Designing a minibinder for a bacterial virulence factor domain

How can a small helical protein grip a surface that is partly oily and partly charged? The site on this bacterial virulence factor domain-containing protein spans helices, strands and loops, with aromatic and aliphatic side chains among polar ones. A binder must cover nonpolar surface without stranding groups that need water or a hydrogen bond partner.

The target sequence is: MAEYKILYWKDIPAQIKVFEGRRPISYPLPTIFQEEIDRIAMEQGILDSNKYLEYWHWTERAERNGTAAEVINALVKEFEEKFPNL

The 92-residue starting binder is: QNEEEEEVKRASELIISLLKEGRDMEEALEEVQKIKEKLSDSQLRQVVRNLAEWYRRNRGNIGKKQMFLLILIFNILLDDDEEIAEFLRLLQ

This is the structural model for those sequences.
């Protein structure tokens, strides 16, 4: 079992944190997700830093069977399927 | 005596250098993760404070991609969501 949480900007995932051992390990999503966040922020005129910063949030911790690496790989695959046009 | 302070300074300077180089994001974040492994929690908080101060002094020269990377770096270095939120507010 690995515990994890997801860092989002609005509805776009940016980072996965997995709690294994004493300190969590962080894994960024592929850069296409960063590019999507940048595109949406520009489109919506969210260039004001306050509003941009307010949209960052973590999910609650969740659990999934597997090692940290297995959980990260599964989550990334699921996000890529959810955002297939990236 | 000052070894802990020197390690904080070196880590801060290295991370600032990663932010300035425009390296691949995944490579830069891997280096930050390695730096985290070498430091205590109190040293990491001081590194984050140093990075926030650097951002504030240099915000006119810092682009959106560097801001995005800095946010991810804060989230690697610190584990407490409320602390992270506090430091993000300092970027104002």
């Amino acid at each position: 079992m690995a515990e994890y949480k997801i860092l989002y900007w609005k509805d776009i995932p940016a980072q996965i944190k997995v709690f294994e051992g004493r300190r969590p390990i962080s894994y960024p999503l592929p850069t296409i997700f960063q590019e999507e966040i940048d595109r949406i922020a520009m489109e919506q005129g969210i260039l004001d830093s306050n509003k941009y910063l307010e949209y960052w949030h973590w999910t609650e911790r969740a659990e999934r069977n597997g090692t940290a690496a297995e959980v990260i790989n599964a989550l990334v695959k699921e996000f890529e399927e959810k955002f297939p046009n990236l | 005596q000052n070894e802990e302070e020197e390690e904080v300074k070196r880590a801060s300077e290295l991370i600032i250098s990663l932010l300035k180089e425009g390296r691949d994001m995944e490579e830069a974040l891997e280096e930050v993760q390695k730096i985290k492994e070498k430091l205590s929690d109190s040293q990491l908080r001081q590194v984050v404070r140093n990075l926030a101060e650097w951002y504030r002094r240099n915000r006119g020269n810092i682009g959106k991609k560097q801001m995005f990377l800095l946010i991810l770096i804060f989230n690697i270095l610190l584990d407490d969501d409320e602390e992270i939120a506090e430091f993000l507010r300092l970027l104002q």

All structures here are models, so every effect on binding is a prediction rather than a measurement. Each step changes the best binder so far, the incumbent, and is compared with it.

What happens when aspartate 41 goes to leucine and phenylalanine 68 to valine? Binder Asp41 forms a salt bridge with target Arg23, while Phe68, in the binder's fourth helix, packs against target Gln34, Ile37 and Trp56. The pair is predicted to weaken binding and is dropped. Leu41 finds no lasting partner, and the smaller Val68 reaches only target Tyr52. Either the lost charge pair or the lost packing could be responsible.

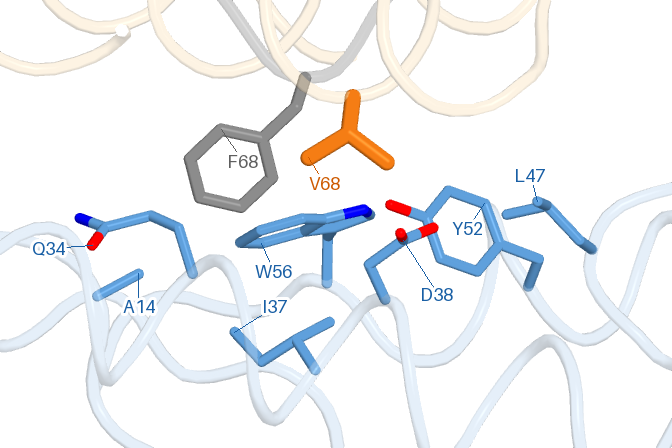
Phenylalanine 68 to valine near target Gln34, Ile37, Tyr52 and Trp56, with the old side chain gray, the new one orange and target residues blue. In every panel, a dashed line is a polar contact in that particular model; only those that persist from model to model count as bonds in the text.

How does lysine 36 to leucine fare? This lysine, in the binder's second helix, has a backbone hydrogen bond with Arg23 in a target loop. Computed binding goes down, so the starting design stays. Leu36 makes no consistent contact, and binder Asp81 loses its salt bridge to target Lys5. Several other contacts shift too, suggesting an effect that spreads beyond one side chain.

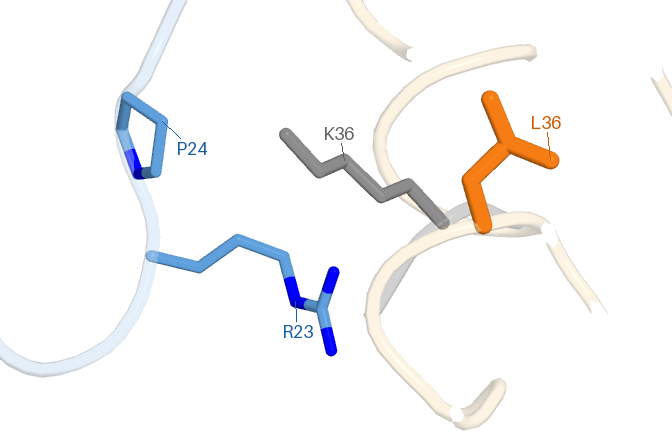
Lysine 36 to leucine beside target Arg23 and Pro24.

What about lysine 64 to leucine, in the fourth helix? The lysine has no stable contact with the target. This change is predicted to strengthen binding and enters the incumbent. Leu64 packs against target Tyr52, and binder Phe68 gains contact with target Ala14. A nonpolar side chain probably covers this helical surface better than a flexible, charged one.

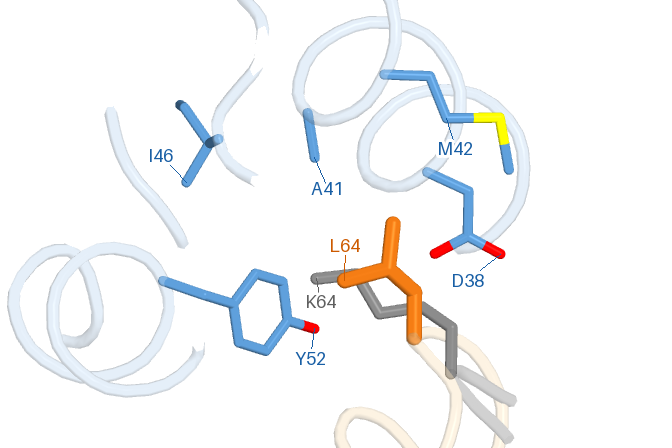
Lysine 64 to leucine near target Asp38, Met42 and Tyr52.

What does aspartate 81 to phenylalanine do in the fifth helix? The aspartate lies against target Trp58 and Lys5, forming a salt bridge with the lysine. The change is computed to be unfavorable and is discarded. Phe81 touches more of the target, namely Lys5, Lys17, Phe19 and Trp58, but cannot pair with a charge. The extra packing apparently fails to repay the lost salt bridge.

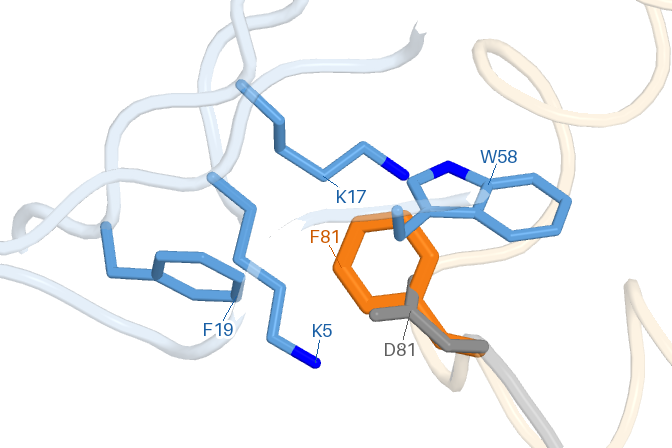
Aspartate 81 to phenylalanine with target Lys5, Lys17, Phe19 and Trp58.

How does the binder respond to leucine 39 to alanine, lysine 65 to leucine and isoleucine 76 to alanine together? Its loop residue Leu39 has a backbone hydrogen bond with target Arg23, Lys65 grazes target Gln34 and Asp38, and Ile76 rests on target Ser26. Computed binding goes up, and all three are carried forward. Ala39 keeps the hydrogen bond, while Leu65 and Ala76 only brush the target. Binder Gln33 gains a hydrogen bond to the backbone of target Ser26, so the second helix may sit better, though no single change can be credited.

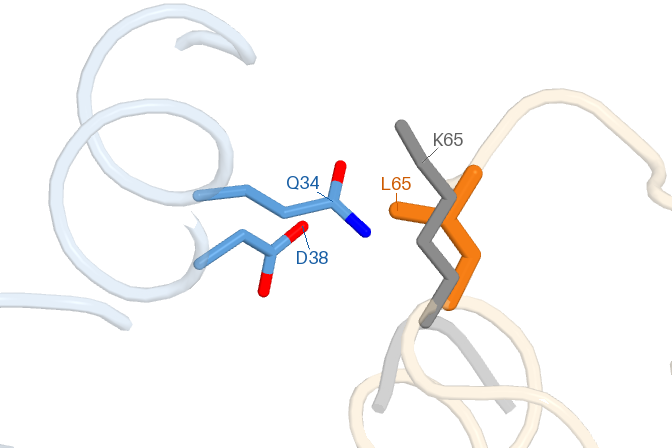
Lysine 65 to leucine beside target Gln34 and Asp38.

What comes of isoleucine 71 to phenylalanine? From the fourth helix, the isoleucine contacts target Tyr52, Leu53 and Trp56. The swap is predicted to be harmless but no improvement, and the incumbent stands. Phe71 meets the same three residues, suggesting that this nonpolar patch accepts either a branched chain or a ring.

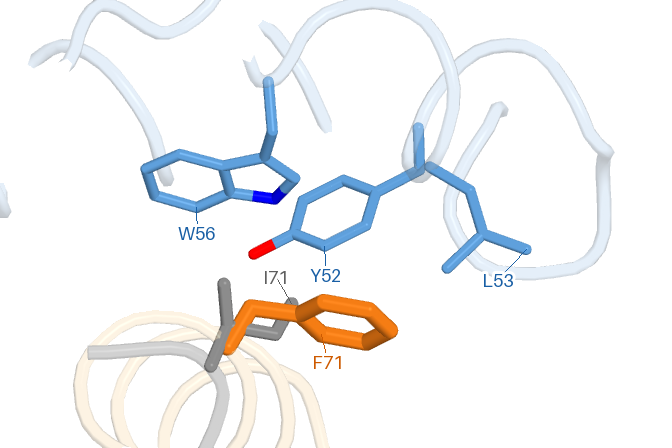
Isoleucine 71 to phenylalanine against target Tyr52, Leu53 and Trp56.

What if methionine 25 goes to isoleucine and lysine 36 to isoleucine? Binder Met25 lies on target Pro28 and Gln34. Lys36 makes backbone hydrogen bonds with target Arg23 and Pro24, but sits near the like charge of target Lys17. Computed binding hardly moves, and neither change is kept. Ile25 preserves the methionine's contacts. Unlike the earlier leucine, Ile36 holds the bond to Arg23 and packs against it, which may explain why it is tolerated in this pair.

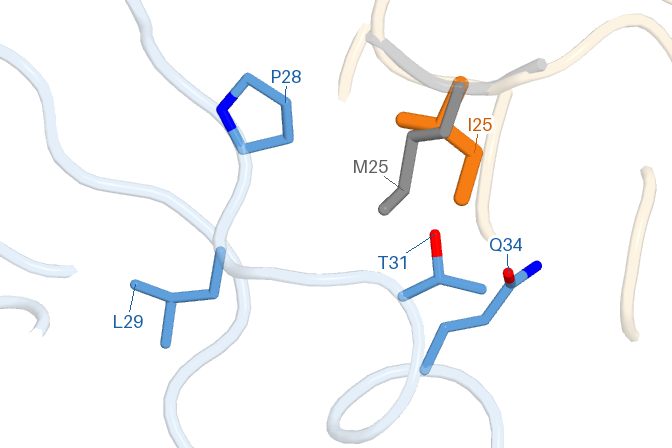
Methionine 25 to isoleucine near target Pro28, Thr31 and Gln34.

What follows from glutamine 33 to asparagine with glutamine 92 to alanine? Binder Gln33 touches target Ile25 and hydrogen bonds to the backbone of Pro24 and Ser26, while the terminal Gln92 leans on target Asn50 and Leu53. The pair is predicted to be helpful, and both join the incumbent. Asn33 keeps the Ile25 and Ser26 contacts, Ala92 makes only glancing contact, and binder Leu29 gains packing on target Ser26 and Tyr27. The shorter amide may draw the second helix toward this strand, although the two changes are not tested separately.

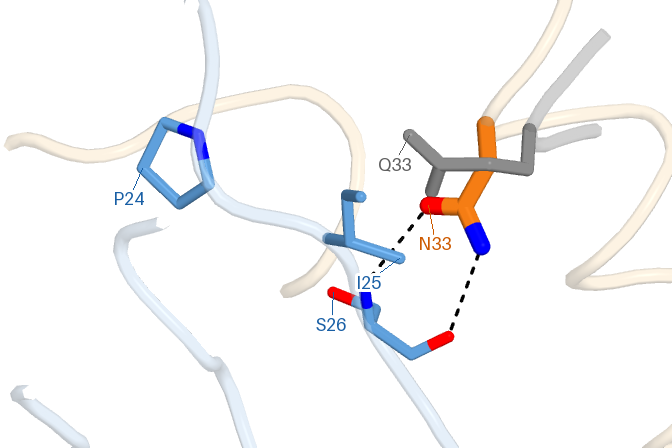
Glutamine 33 to asparagine alongside target Pro24, Ile25 and Ser26.

How does phenylalanine 68 to arginine turn out? The binder's ring still sits against target Gln34, Ile37 and Trp56. The change is predicted to weaken binding and is rejected. Arg68 gains a salt bridge with target Asp38 but gives up Ile37, and binder Met25 loses target Thr31 and Gln34. A new charge pair seems not to offset the cost of placing a charge in a largely nonpolar spot.

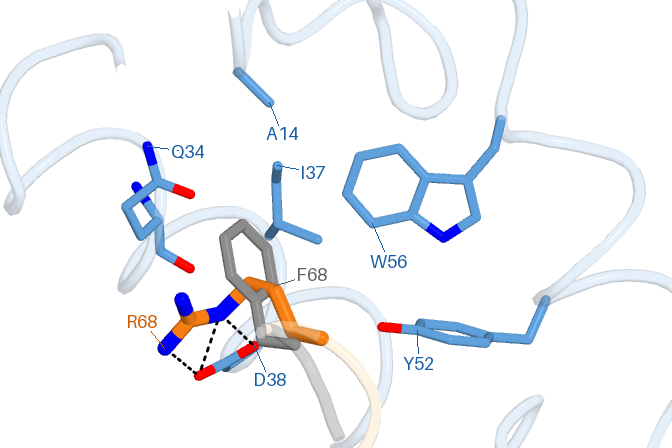
Phenylalanine 68 to arginine near target Gln34, Ile37, Asp38 and Trp56.

What is the effect of asparagine 75 to isoleucine? This fourth-helix asparagine packs against target Leu7 and Trp58, hydrogen bonds to Trp58, and has a backbone hydrogen bond with Lys17. Computed binding goes down sharply, so the asparagine stays. Ile75 retains Leu7 and the backbone bond but loses both interactions with Trp58. The amide probably supplies a fit and a polar partner for the tryptophan that a branched hydrocarbon cannot.

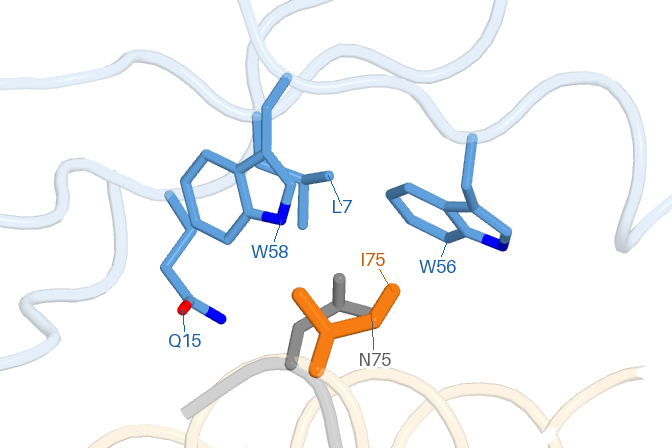
Asparagine 75 to isoleucine near target Leu7, Gln15, Trp56 and Trp58.

Does leucine 51 to isoleucine make a difference? The leucine, in the binder's third helix, has no regular contact with the target. The change is computed to be neutral and is not adopted. Ile51 also stays clear of the target, so this conservative swap probably leaves the interface undisturbed.

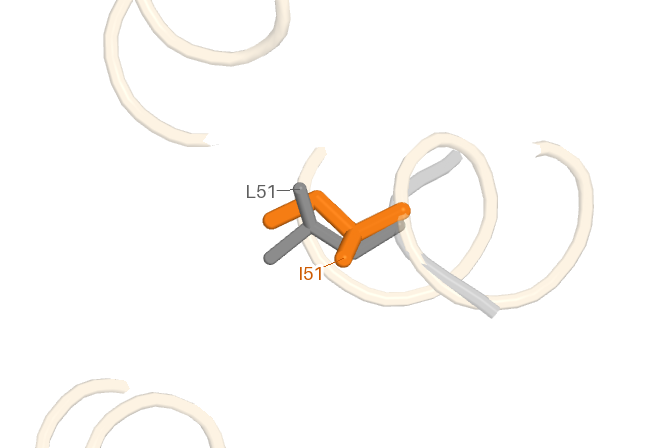
Leucine 51 to isoleucine, with no target residue close enough to draw.

What happens with leucine 29 to threonine plus lysine 36 to threonine? Binder Leu29 spans target Gln15, Ser26, Tyr27 and Pro28, while Lys36 engages target Arg23 and Pro24. The pair is predicted to be very harmful and is set aside. Thr29 reaches only Ser26 and Pro28, and Thr36 keeps just the backbone bond with Arg23. Thinning two contacts on one helix may loosen it, but this step cannot divide the blame.

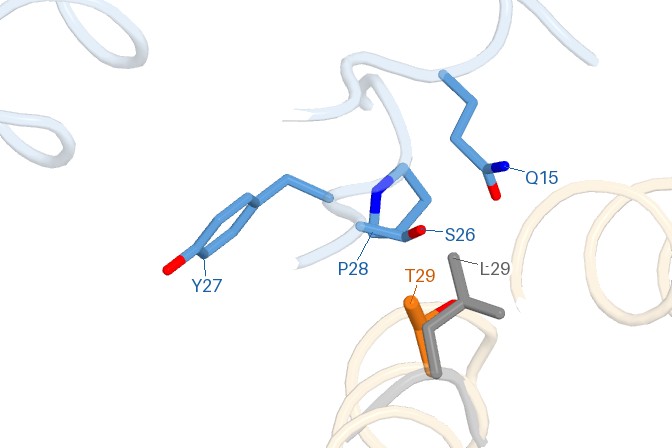
Leucine 29 to threonine with target Gln15, Ser26, Tyr27 and Pro28.

How do glutamine 46 to leucine, leucine 65 to serine and leucine 88 to tyrosine fare together? Binder Gln46 has no persistent target contact, Leu65 skims target Gln34 and Asp38, and Leu88 skims target Leu53 and Trp56. Computed binding stays about level, leaving the incumbent in place. Leu46 remains unengaged, Ser65 brushes Gln34, and Tyr88 settles onto Leu53 and Trp56. Binder Asp81 loses its packing on target Trp58, so gains and losses may cancel.

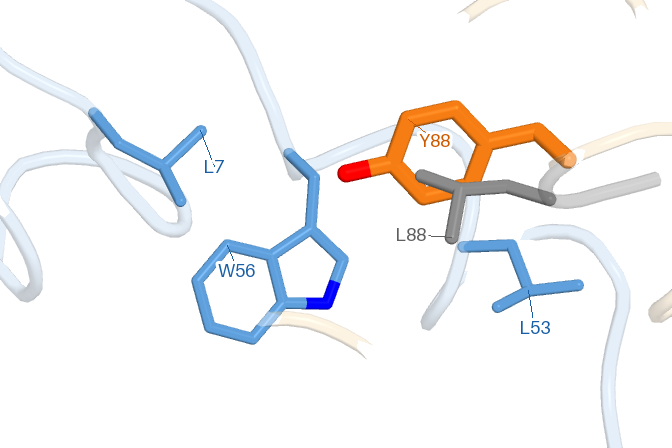
Leucine 88 to tyrosine near target Leu7, Leu53 and Trp56.

What about glutamate 26 to valine with leucine 29 to proline? Binder Glu26 touches target Pro28, and Leu29 covers target Gln15 and Ser26 through Pro28. The combination is computed to be strongly unfavorable, and neither change is retained. Val26 contacts Pro28 and target Thr31, but Pro29 keeps only Pro28, and binder Met25 loses target Thr31 and Gln34. Proline lacks the backbone hydrogen that a helix needs and may distort this one, though the valine could also contribute.

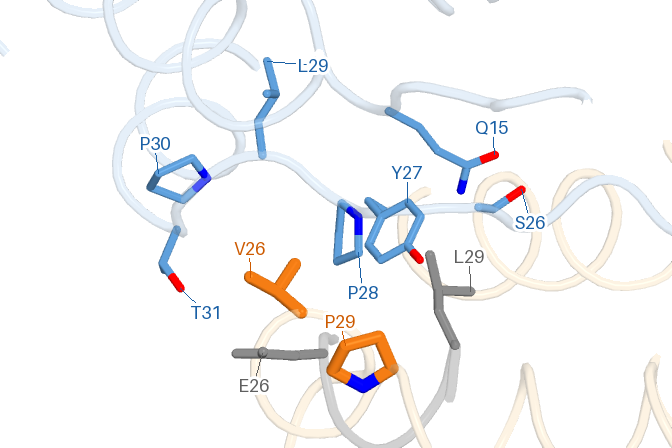
Leucine 29 to proline and glutamate 26 to valine near target Ser26, Tyr27, Pro28 and Thr31.

What does aspartate 81 to tyrosine bring? The binder's aspartate still pairs with target Lys5 and rests on Trp58. This change is predicted to weaken binding, and the aspartate remains. Tyr81 holds no steady contact with the target. Both aromatic replacements remove the salt bridge, which points to the negative charge as the useful feature here.

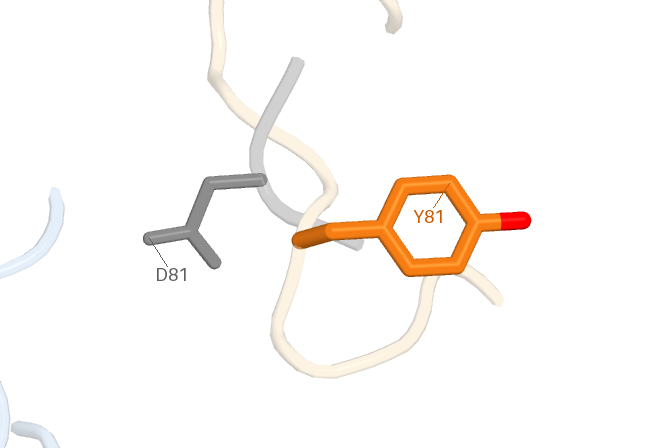
Aspartate 81 to tyrosine, with the old binder laid onto the new pose and no target residue close enough to draw.

What results from leucine 29 to threonine with phenylalanine 68 to glutamine? Binder Leu29 lies across target Gln15, Ser26, Tyr27 and Pro28, and Phe68 against target Gln34, Ile37 and Trp56. Computed binding is essentially unchanged, and the incumbent holds. Thr29 touches only Pro28, while the uncharged Gln68 keeps Ile37 and Trp56. A new hydrogen bond from binder Asp24 to target Thr31 may compensate, but the contacts do not fully explain the result. Thr29 is evidently not always costly in these models.

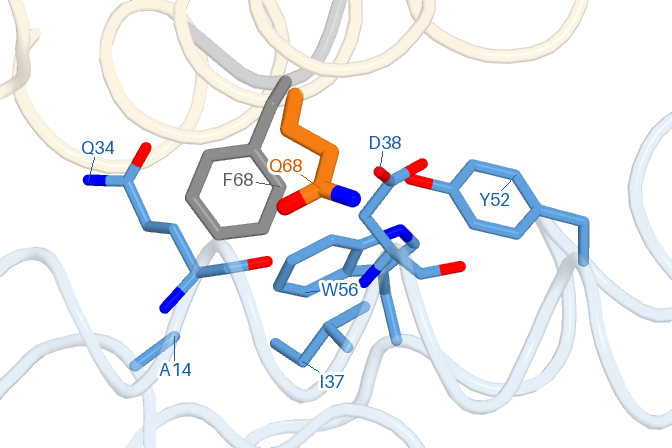
Phenylalanine 68 to glutamine near target Gln34, Ile37 and Trp56.

The best design overall carries Asn33, Ala39, Leu64, Leu65, Ala76 and Ala92. It is predicted to bind far better than the start, with a confidently modeled interface.

Its sequence is: QNEEEEEVKRASELIISLLKEGRDMEEALEEVNKIKEKASDSQLRQVVRNLAEWYRRNRGNIGLLQMFLLILIFNALLDDDEEIAEFLRLLA

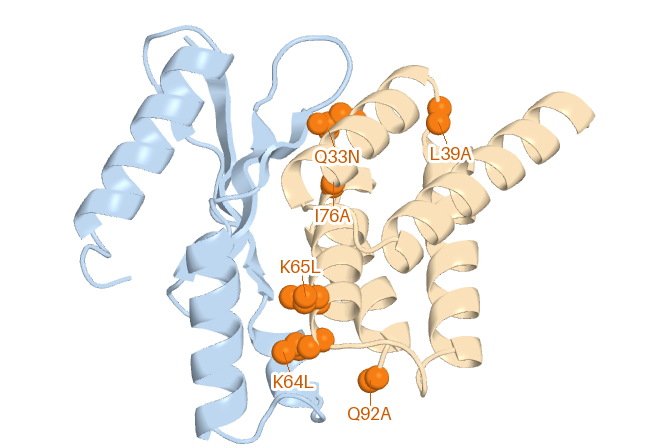
The final complex, with the target pale blue, the binder pale orange and side chains that differ from the start as orange spheres.

What does this target want? Along the binder's fourth helix, the predictions favor leucine at 64, which ends up against target Asp38, Met42 and Leu47, an uncharged side chain at 68 long enough to reach target Ile37 and Trp56, and a sizable hydrophobe at 71. They favor specific polar partners on the target's strands: binder Asn75 for Trp58, and Asp81 for Lys5. On the second helix, the favored design has Leu29 spread over the target strand, Asn33 bonded to the backbone of target Ser26, and a residue at 36 that stays engaged with target Arg23, which binder Asp41 also pairs with.

The predictions argue against arginine at 68, isoleucine at 75, aromatic rings at 81 and leucine at 36. From paired changes, they also warn against shrinking 29 and 36 together, placing proline in the second helix, or giving up both Asp41 and the bulk at 68. They favor adding nonpolar contact where a side chain is idle while preserving the key polar pairs.